Side-chain swaps in an antibody Fv against a Coprococcus DUF551 protein

The target is a DUF551 domain-containing protein from Coprococcus, and the sequence used may be a single domain of it.

Target sequence: MSNGWIPTTERLPDQREFIESYVQSAYAAEFLVTIEGADKATTLYYSQTGVWFDEQREPYKVVAWMPLPERYKG

Starting Fv sequence: VH: EVQLVESGGGLVQPGRSLRLSCTASGFDISNSSIDWVRQAPGKGLEWVAEILSQGNAVHTEYAESVKGRFTISRDDSKSIVYLQMNSLRTEDTALYYCTRKISTREDRSPEERKSVWGKGTTVTVSS VL: DIQMTQSPSSVSASVGDRVTITCRASQSVRSFLNWYQQKPGKAPKLLIYKATTLYSGVPSRFSGSGSGTDFTLTISSLQPEDFASYFCQQHFDYPFTFGGGTKVEME

Here is the predicted structure of the unmutated complex.
């Protein structure tokens, strides 16, 4: 996979990835994403049922995703 | 013009079922967030459920008071969001609104970003 | 659940009065707070979103302030059409709870 991005056409997050990235307040996982047609990468939530959405509960079409990097530890 | 119109309310006995419809026009419900909000006679507003949709994928959330009894769903071919209400109780008596909250997405048209409420449909659960 | 405590529950006021309504959240909702107006027999109507942003077509006498846990709706000079009930709602975390409402009545 190029530079760590996973196209949604190849696969979506699995149960382990979902649990590892879970955000309690959103009832959803959080990933780095490329939104269809957007110039910049961002983060979105990913529901257990496969919906990508933002903090305002707006849904988006995502073309690629990857796990968030670990926080800086310096 | 973006509109939401509720239907399917009525008088039912406790323990029975009723399905409410929210008919949407002027926007794509398969890329949207639609909520049900109810208001008991003379009381305040209570959030009931949300369906969050992207394409064929949906995410649903429910108020604790209705979880396990109510199911929110959609039919894209008819542009309808449903609220299936099972095991109805007298405390479910209310005017039921469907609503789409304001969108801040810049890629949506001004009309698609508007806050929209229907006029509501009345559900009365009584012996 | 995030509890929304709205005060006062009612206020008697005259045309031209300044009316202030407050909403307090039991935990931070950041700026995910809307204000609605509701007249008898009608659906709620959005006034303010994102705590402070005036919705299109709403008169400028309405304003919202606050972030986090403490929020205020102000009507700077009450008009006859402003006698109504007002509700806040947070949409930060499920369930998206409303305040108990404030009825603004003619004195």
């Amino acid at each position: 996979m190029s530079n760590g991005w996973i196209p949604t056409t190849e696969r979506l997050p699995d149960q382990r990835e979902f649990i590892e990235s879970y955000v309690q307040s959103a009832y959803a996982a959080e990933f780095l994403v490329t939104i269809e047609g957007a110039d910049k990468a961002t983060t979105l939530y990913y529901s257990q049922t496969g919906v990508w959405f933002d903090e305002q509960r707006e849904p988006y079409k995502v073309v690629a995703w990857m796990p968030l990097p670990e926080r800086y530890k310096g | 013009e973006v509109q939401l119109v509720e239907s399917g309310g009525g008088l039912v006995q406790p323990g029975r079922s009723l399905r409410l419809s929210c008919t949407a026009s002027g926007f794509d419900i398969s890329n949207s967030s639609i909520d049900w909000v109810r208001q008991a006679p003379g009381k305040g507003l209570e959030w009931v459920a949300e369906i969050l949709s992207q394409g064929n994928a949906v995410h649903t959330e429910y108020a604790e008071s209705v979880k396990g009894r109510f199911t929110i769903s959609r039919d894209d071919s008819k542009s309808i969001v449903y609220l299936q209400m099972n095991s109805l109780r007298t405390e479910d008596t209310a005017l039921y609104y469907c609503t789409r909250k304001i969108s801040t997405r810049e890629d949506r048209s001004p009309e698609e970003r508007k806050s929209v409420w229907g006029k509501g449909t009345t559900v009365t659960v009584s012996s | 659940d995030i509890q929304m405590t709205q005060s006062p529950s009612s206020v008697s006021a005259s045309v031209g009065d300044r009316v202030t309504i407050t909403c307090r959240a039991s935990q931070s909702v950041r700026s995910f707070l809307n204000w609605y107006q509701q007249k008898p027999g009608k659906a709620p109507k959005l006034l303010i979103y994102k705590a402070t942003t005036l919705y299109s077509g709403v008169p400028s006498r309405f304003s919202g302030s606050g972030s986090g846990t403490d929020f205020t709706l102000t009507i700077s000079s009450l008009q006859p059409e402003d006698f109504a009930s007002y509700f806040c709602q947070q949409h930060f975390d499920y369930p998206f709870t409303f305040g108990g409402g404030t009825k603004v009545e003619m004195e």

The site comprises Ser25 to Tyr27 and much of the stretch from Ser47 to Lys61, where strand residues lead into a loop bearing Glu55, Gln56, Arg57, Glu58, Pro59 and Tyr60. Target residues have no prefix, while H: and L: mark the binder's heavy and light chains, each numbered sequentially rather than by an antibody convention. All structures and effects on binding described here are computed predictions, not laboratory measurements. Each trial applies its swaps to the running best, initially the starting design.

Trial 1. H:Val58→Met and H:Ser103→Asn replace a valine whose backbone hydrogen-bonds to Thr49 and a serine that hydrogen-bonds to Glu58. There is reason to expect that the pair makes binding much weaker. No reliable bound structure emerges. A backbone bond can survive a new side chain, so disturbance at Glu58 is a plausible cause, though neither swap is isolated.

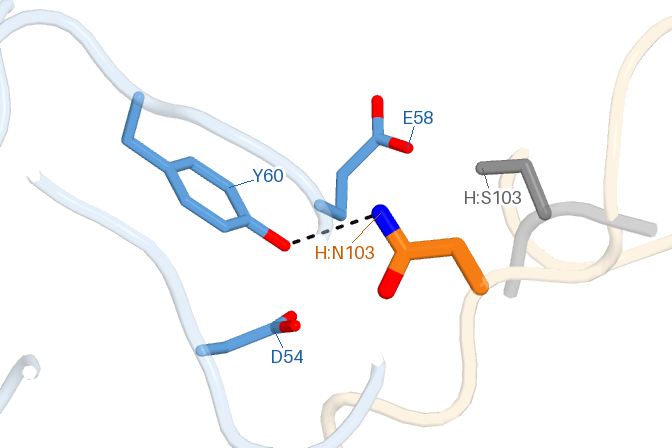
H:Ser103→Asn, with the old side chain gray, the new one orange, and target residues Asp54, Glu58 and Tyr60 blue. Throughout, dashed lines are the polar contacts of just the one model drawn; the description keeps to bonds found in a majority of the models.

Trial 2. H:His59→Ser and L:Lys50→Leu replace a ring resting against Ser47 and Val51 and a lysine that grazes Gln56. In our computational screen, they are predicted to weaken binding greatly. The new contacts are uncertain, but serine is probably too small to cover the strand surface as histidine does.

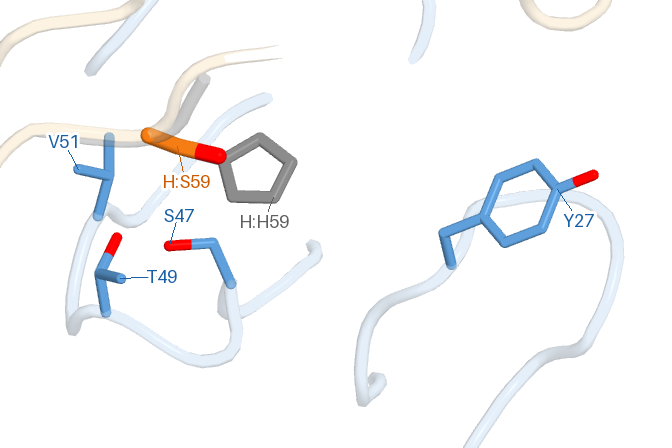
H:His59→Ser beside Tyr27, Ser47, Thr49 and Val51.

Trial 3. H:Thr104→Val and H:Arg108→Lys alter a hydrogen-bond partner of Gln56 and a salt-bridge partner of Glu58. Grafting them onto the running best loosens its predicted grip. The variant cannot be placed with confidence. Both swaps look conservative, yet valine lacks the hydroxyl and lysine lacks arginine's reach and forked tip, and either loss could matter.

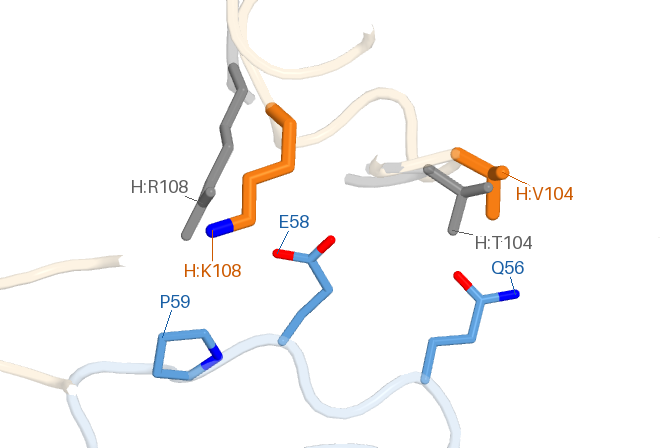
H:Arg108→Lys and H:Thr104→Val, laid onto the earlier design's pose, with Gln56, Glu58 and Pro59.

Trial 4. H:Lys101→Val and L:Arg30→Glu replace a lysine bonded to the Gln56 backbone and an arginine salt-bridged to Glu55. Binding is expected to be much weaker, and no dependable arrangement is found. Charge reversal is a likely contributor, since it would set one carboxylate against another at Glu55.

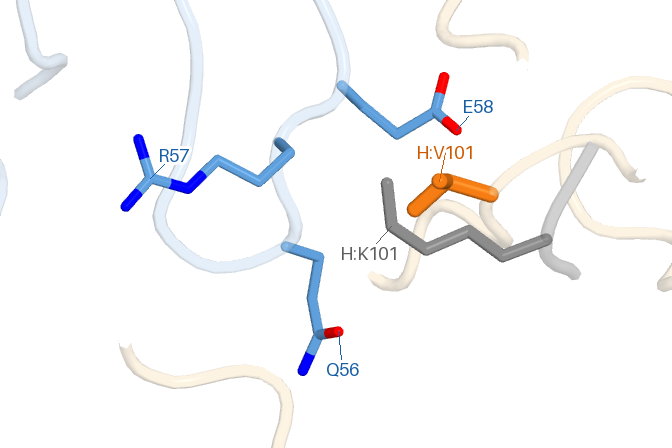
H:Lys101→Val beside Gln56, Arg57 and Glu58.

Trial 5. H:Asn31→Tyr and H:Ser33→Asp change CDR-H1 residues that only brush Pro59 and Arg57, respectively. The screen predicts a large loss of binding and leaves the geometry unsettled. The light original contacts do not explain this, although a new negative charge near an acidic loop may be unfavorable.

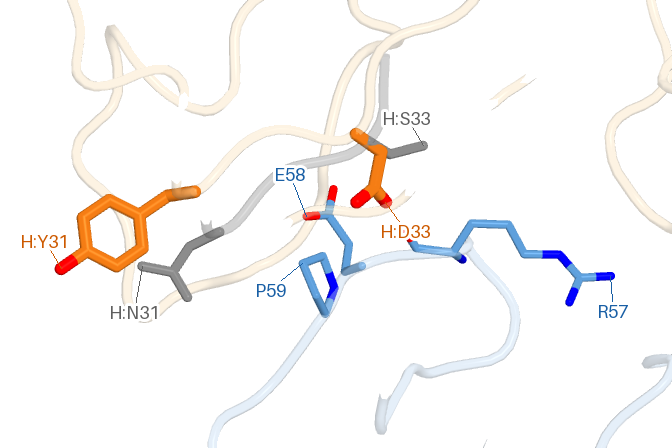
H:Ser33→Asp and H:Asn31→Tyr, overlaid on the earlier pose, with Arg57, Glu58 and Pro59.

Trial 6. H:Arg105→Trp and L:Arg30→Lys replace two arginines. The first lies against Glu58 and Tyr60 and hydrogen-bonds to the Pro59 backbone, while the second pairs with Glu55. Together the swaps loosen the modelled grip, with no trustworthy placement. Lysine keeps its position positive, whereas tryptophan gives up charge and flexibility beside Glu58, which may be the costlier change.

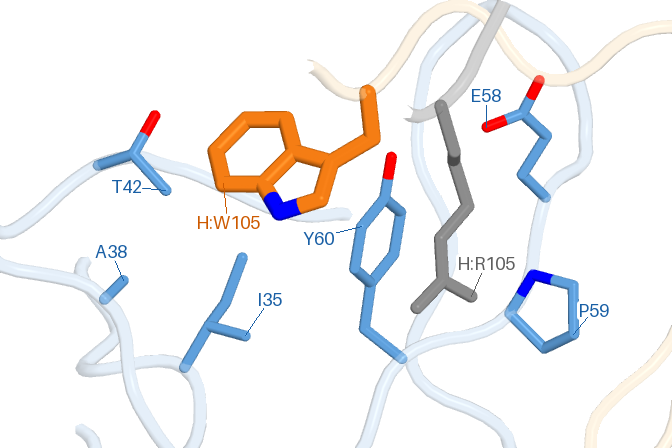
H:Arg105→Trp with Glu58, Pro59, Tyr60 and nearby target residues.

Trial 7. H:Ser32→Thr and H:Arg108→Tyr affect a marginal contact with Pro59 and the salt bridge to Glu58. There is reason to expect far weaker binding. The bound structure is uncertain, but tyrosine cannot form a salt bridge. Together with trial 3, this suggests that Glu58 favors arginine here.

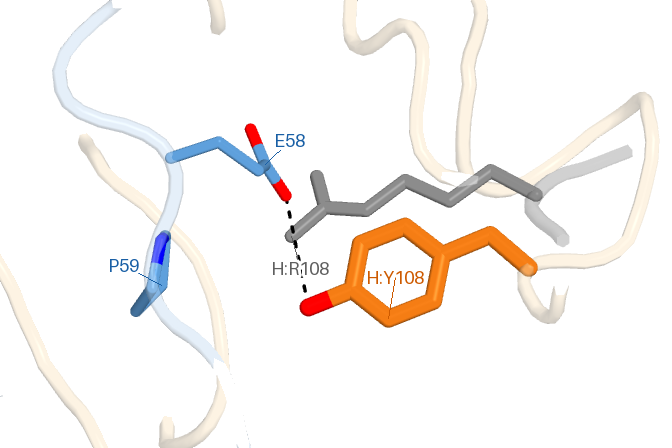
H:Arg108→Tyr beside Glu58 and Pro59.

Trial 8. H:Gln54→Trp and L:Tyr94→Trp enlarge one residue lying along Pro59, Tyr60 and Lys61 and another set against Tyr27 and Arg57. In the screen, the pair is predicted to weaken binding. New contacts cannot be assigned, though the bulky indole may fit poorly at either position.

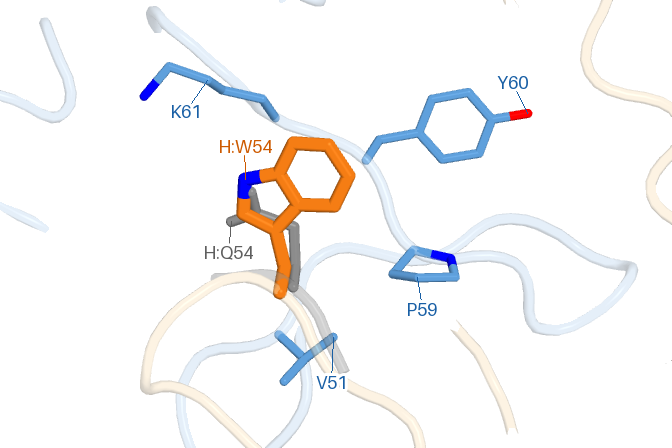
H:Gln54→Trp with Val51, Pro59, Tyr60 and Lys61.

Trial 9. H:Leu52→Tyr and H:Arg105→Ile replace a leucine nestled among Val51, Phe53, Arg57 and Pro59 and the arginine spanning Glu58 to Tyr60. Grafting them onto the running best weakens its predicted hold and leaves its placement in doubt. Tyrosine may crowd the leucine's niche, and isoleucine offers neither charge nor a side-chain hydrogen bond.

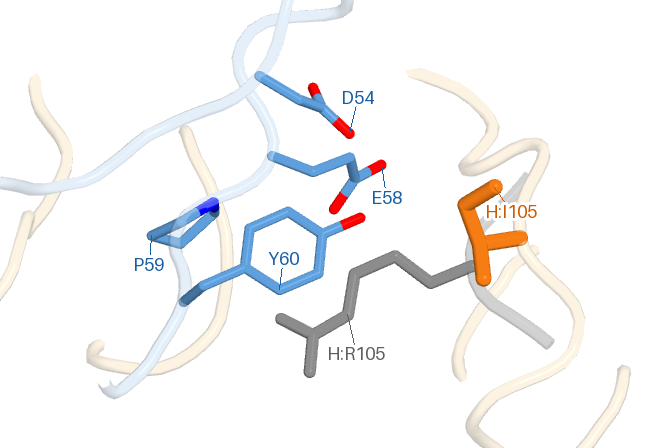
H:Arg105→Ile, superimposed on the earlier pose, with Asp54, Glu58, Pro59 and Tyr60.

Trial 10. H:Thr104→Ala and L:Asp93→Ile change a hydrogen-bond partner of Gln56 and a residue resting on Ser25. Much weaker binding is expected, and no convincing complex emerges. As in trial 3, losing the threonine hydroxyl may be costly, while branched isoleucine could also strain CDR-L3.

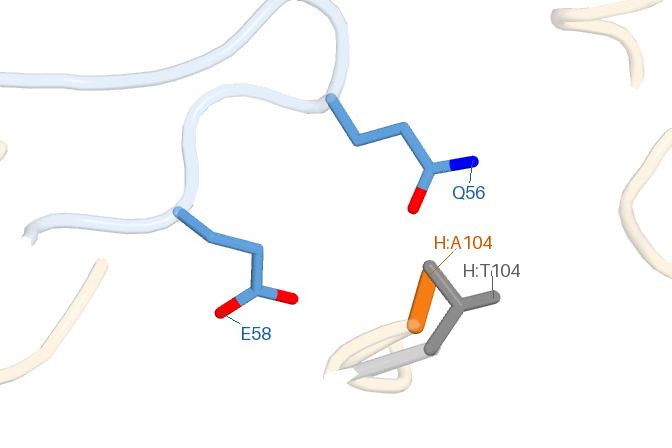
H:Thr104→Ala beside Gln56 and Glu58.

Trial 11. H:Leu52→Ile and H:Glu106→Arg change the leucine contacting Val51, Phe53, Arg57 and Pro59 and a glutamate with no consistent target contact. Our screen predicts stronger binding, and both swaps enter the running best. H:Ile52 keeps those contacts except Val51, which H:Ala57 also leaves, and L:Tyr94 gains a hydrogen bond to Arg57. H:Arg106 finds no steady partner. Isoleucine's shape may fit better, or the added positive charge may complement the acidic loop from a distance.

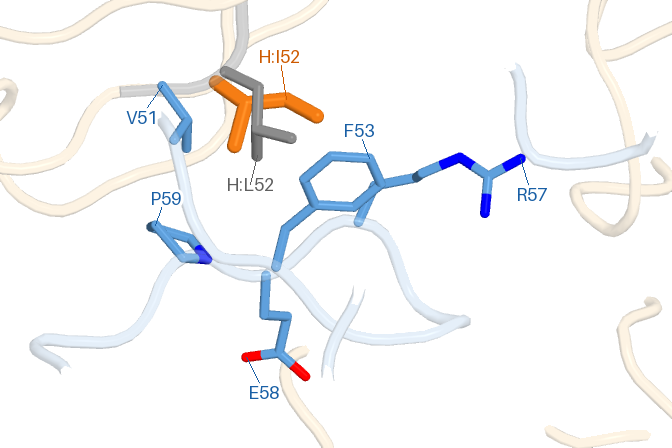
H:Leu52→Ile among Val51, Phe53, Arg57, Glu58 and Pro59.

Trial 12. H:Gln54→Ser and L:Phe32→His replace the glutamine along Pro59 to Lys61 and a ring lying against Glu55 and Gln56. Grafting them on leaves the predicted grip about the same, and neither is kept. Serine only skims Val51, Pro59 and Tyr60, while histidine retains Glu55 and hydrogen-bonds to Gln56. H:Glu61 and L:Tyr94 gain contact with Tyr27, so gains and losses may cancel.

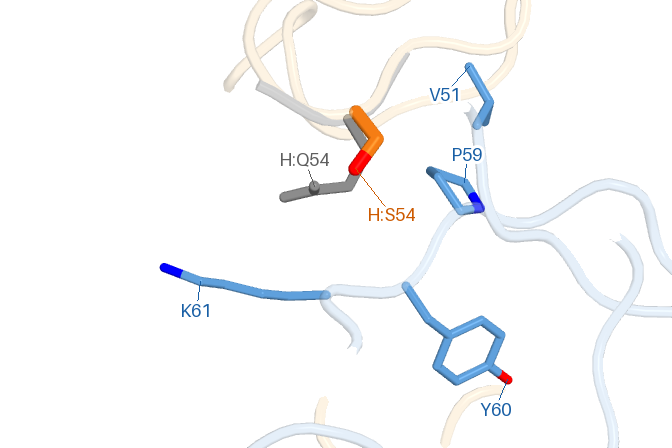
H:Gln54→Ser with Val51, Pro59, Tyr60 and Lys61.

Trial 13. H:Arg105→Thr and L:Phe32→His alter the arginine spanning Glu58 to Tyr60 and the ring beside Glu55 and Gln56. There is reason to expect much weaker binding, with no reliable structure to inspect. Because the same histidine is tolerated in trial 12, the likelier cause is the short, uncharged threonine.

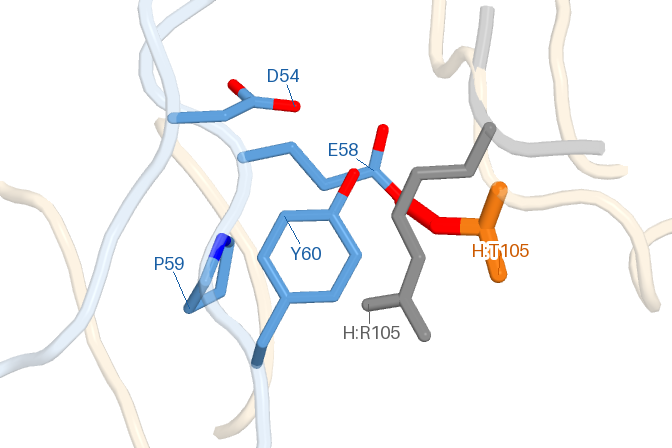
H:Arg105→Thr with Asp54, Glu58, Pro59 and Tyr60.

Trial 14. H:Ser32→Ile and L:Phe32→Thr change a serine grazing Pro59 and the same ring at Glu55 and Gln56. The screen predicts essentially unchanged binding, so the running best stands. Isoleucine still grazes Pro59, and threonine only brushes Gln56. H:Gln54 loses Lys61, while H:Glu61 and L:Tyr94 pick up Tyr27. The aromatic ring thus appears dispensable.

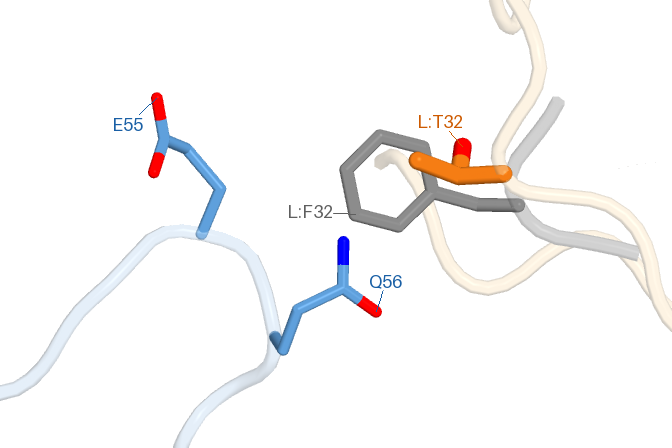
L:Phe32→Thr beside Glu55 and Gln56.

Trial 15. H:Ser53→His and L:Phe32→Tyr enlarge a serine at the edge of Pro59 and the ring against Glu55 and Gln56. Adding them greatly loosens the modelled grip, and the new contacts are unresolved. Crowding by either the imidazole or the extra hydroxyl is possible.

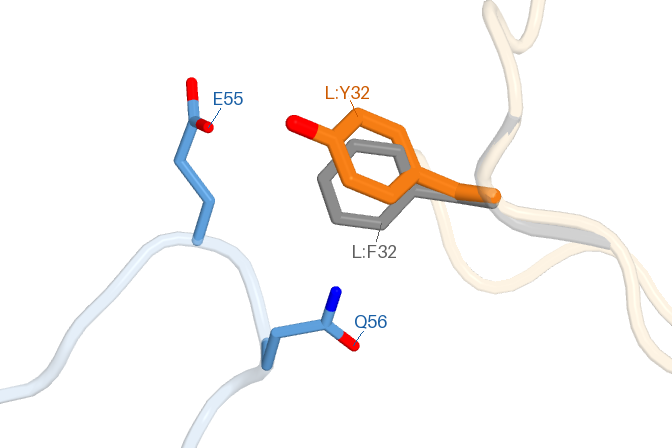
L:Phe32→Tyr, laid onto the earlier pose, with Glu55 and Gln56.

Trial 16. H:Lys101→Gln and L:Asp93→Gly replace residues that now make only glancing contact, the first with Gln56 and the second with Ser25 and Arg57. Stronger binding is expected, and both are carried forward. Their own contacts stay light. Elsewhere, Arg57 gains packing from H:Ser33 and a hydrogen bond from the L:His91 backbone but loses its bond to L:Tyr94. H:Glu61 meets Tyr27, and L:Phe32 leaves Gln56. The benefit seems indirect, perhaps because glycine lets CDR-L3 settle differently.

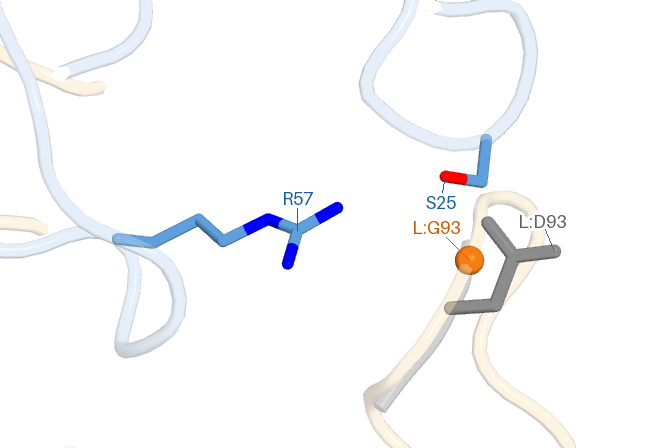
L:Asp93→Gly beside Ser25 and Arg57.

Trial 17. H:Gly55→Asp and L:Phe32→Gln change a glycine without lasting target contact and the ring resting on Glu55. In our screen, the pair is predicted to strengthen binding, and it joins the running best. Aspartate likewise has no steady partner, and glutamine lightly touches Glu55 and Gln56. L:His91 trades its backbone bond to Arg57 for packing against Gln56, and H:Gln54 no longer packs against Tyr60. A polar amide may suit this polar edge, but the contacts do not clearly explain the gain.

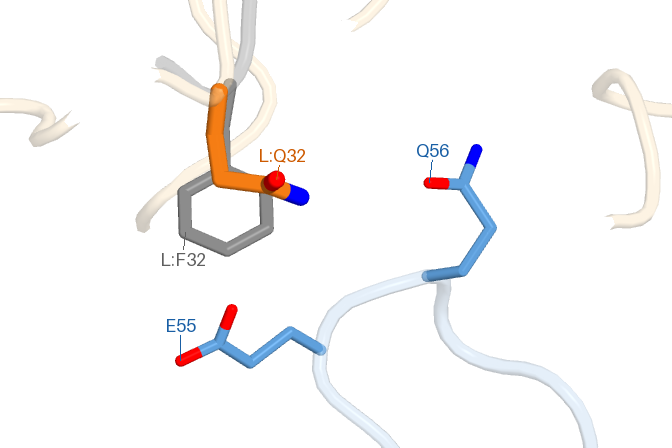
L:Phe32→Gln beside Glu55 and Gln56.

Trial 18. H:Asp55→Phe and L:Pro95→Leu replace that partnerless aspartate and a proline that skims Tyr27. Grafting them onto the running best sharply loosens its predicted grip. Neither new residue engages the target consistently. H:Glu50 gains a salt bridge to Arg57, but the backbone bonds from H:Ile102 to Gln56 and from L:Phe92 to Arg57 disappear, as does L:Phe92 packing against Ser25. Proline may hold CDR-L3 in shape, although the phenylalanine could share responsibility.

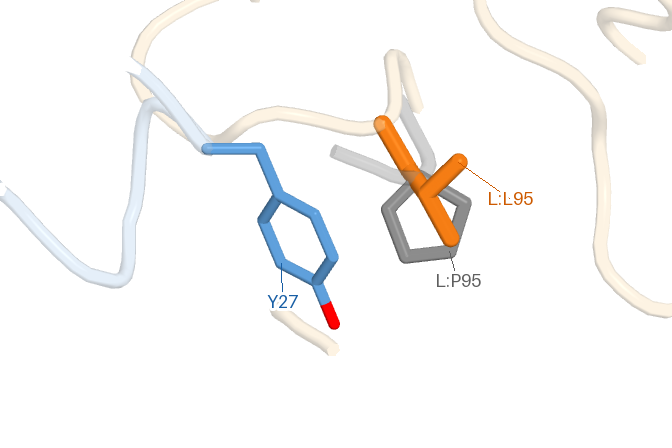
L:Pro95→Leu beside Tyr27.

The best design overall comes from trial 17 and carries H:Leu52→Ile, H:Gly55→Asp, H:Lys101→Gln, H:Glu106→Arg, L:Phe32→Gln and L:Asp93→Gly. It is predicted to bind far better than the starting design, with moderate confidence in the modelled interface.

Final Fv sequence: VH: EVQLVESGGGLVQPGRSLRLSCTASGFDISNSSIDWVRQAPGKGLEWVAEIISQDNAVHTEYAESVKGRFTISRDDSKSIVYLQMNSLRTEDTALYYCTRQISTRRDRSPEERKSVWGKGTTVTVSS VL: DIQMTQSPSSVSASVGDRVTITCRASQSVRSQLNWYQQKPGKAPKLLIYKATTLYSGVPSRFSGSGSGTDFTLTISSLQPEDFASYFCQQHFGYPFTFGGGTKVEME

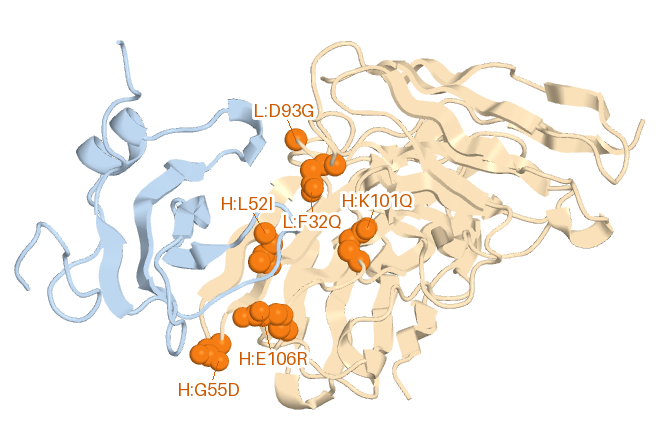
The whole final complex, with the target pale blue, the binder pale orange, and side chains that differ from the start as orange spheres.

The predictions favor a binder that meets the target's acidic loop with arginines and small hydroxyl side chains. Glu58 takes a salt bridge from H:Arg108, hydrogen bonds from H:Ser103 and H:Thr104, and packing from H:Arg105, which also bonds to the Pro59 backbone. L:Arg30 pairs with Glu55. Nearby, a medium aliphatic residue, H:Ile52, sits among Val51, Phe53, Arg57 and Pro59 in the final model, and the H:His59 ring covers Ser47 and Val51. Aromatic L:Tyr94 and L:Phe96 lie against Arg57, with L:Tyr94 also spanning Ser25 to Tyr27. Backbone bonds from H:Val58, H:Ile102 and L:Phe92 suggest that loop shape matters too.

At the margins, the predictions favor glutamine at H:101 and L:32, glycine at L:93, aspartate at H:55 and arginine at H:106. They argue against replacing the contacting arginines, removing the CDR-H3 hydroxyls, placing negative charge opposite Glu55, shrinking H:His59, adding bulky rings from H:52 to H:55, or giving up L:Pro95. Because every swap is tested alongside another, these single-position preferences remain inferences.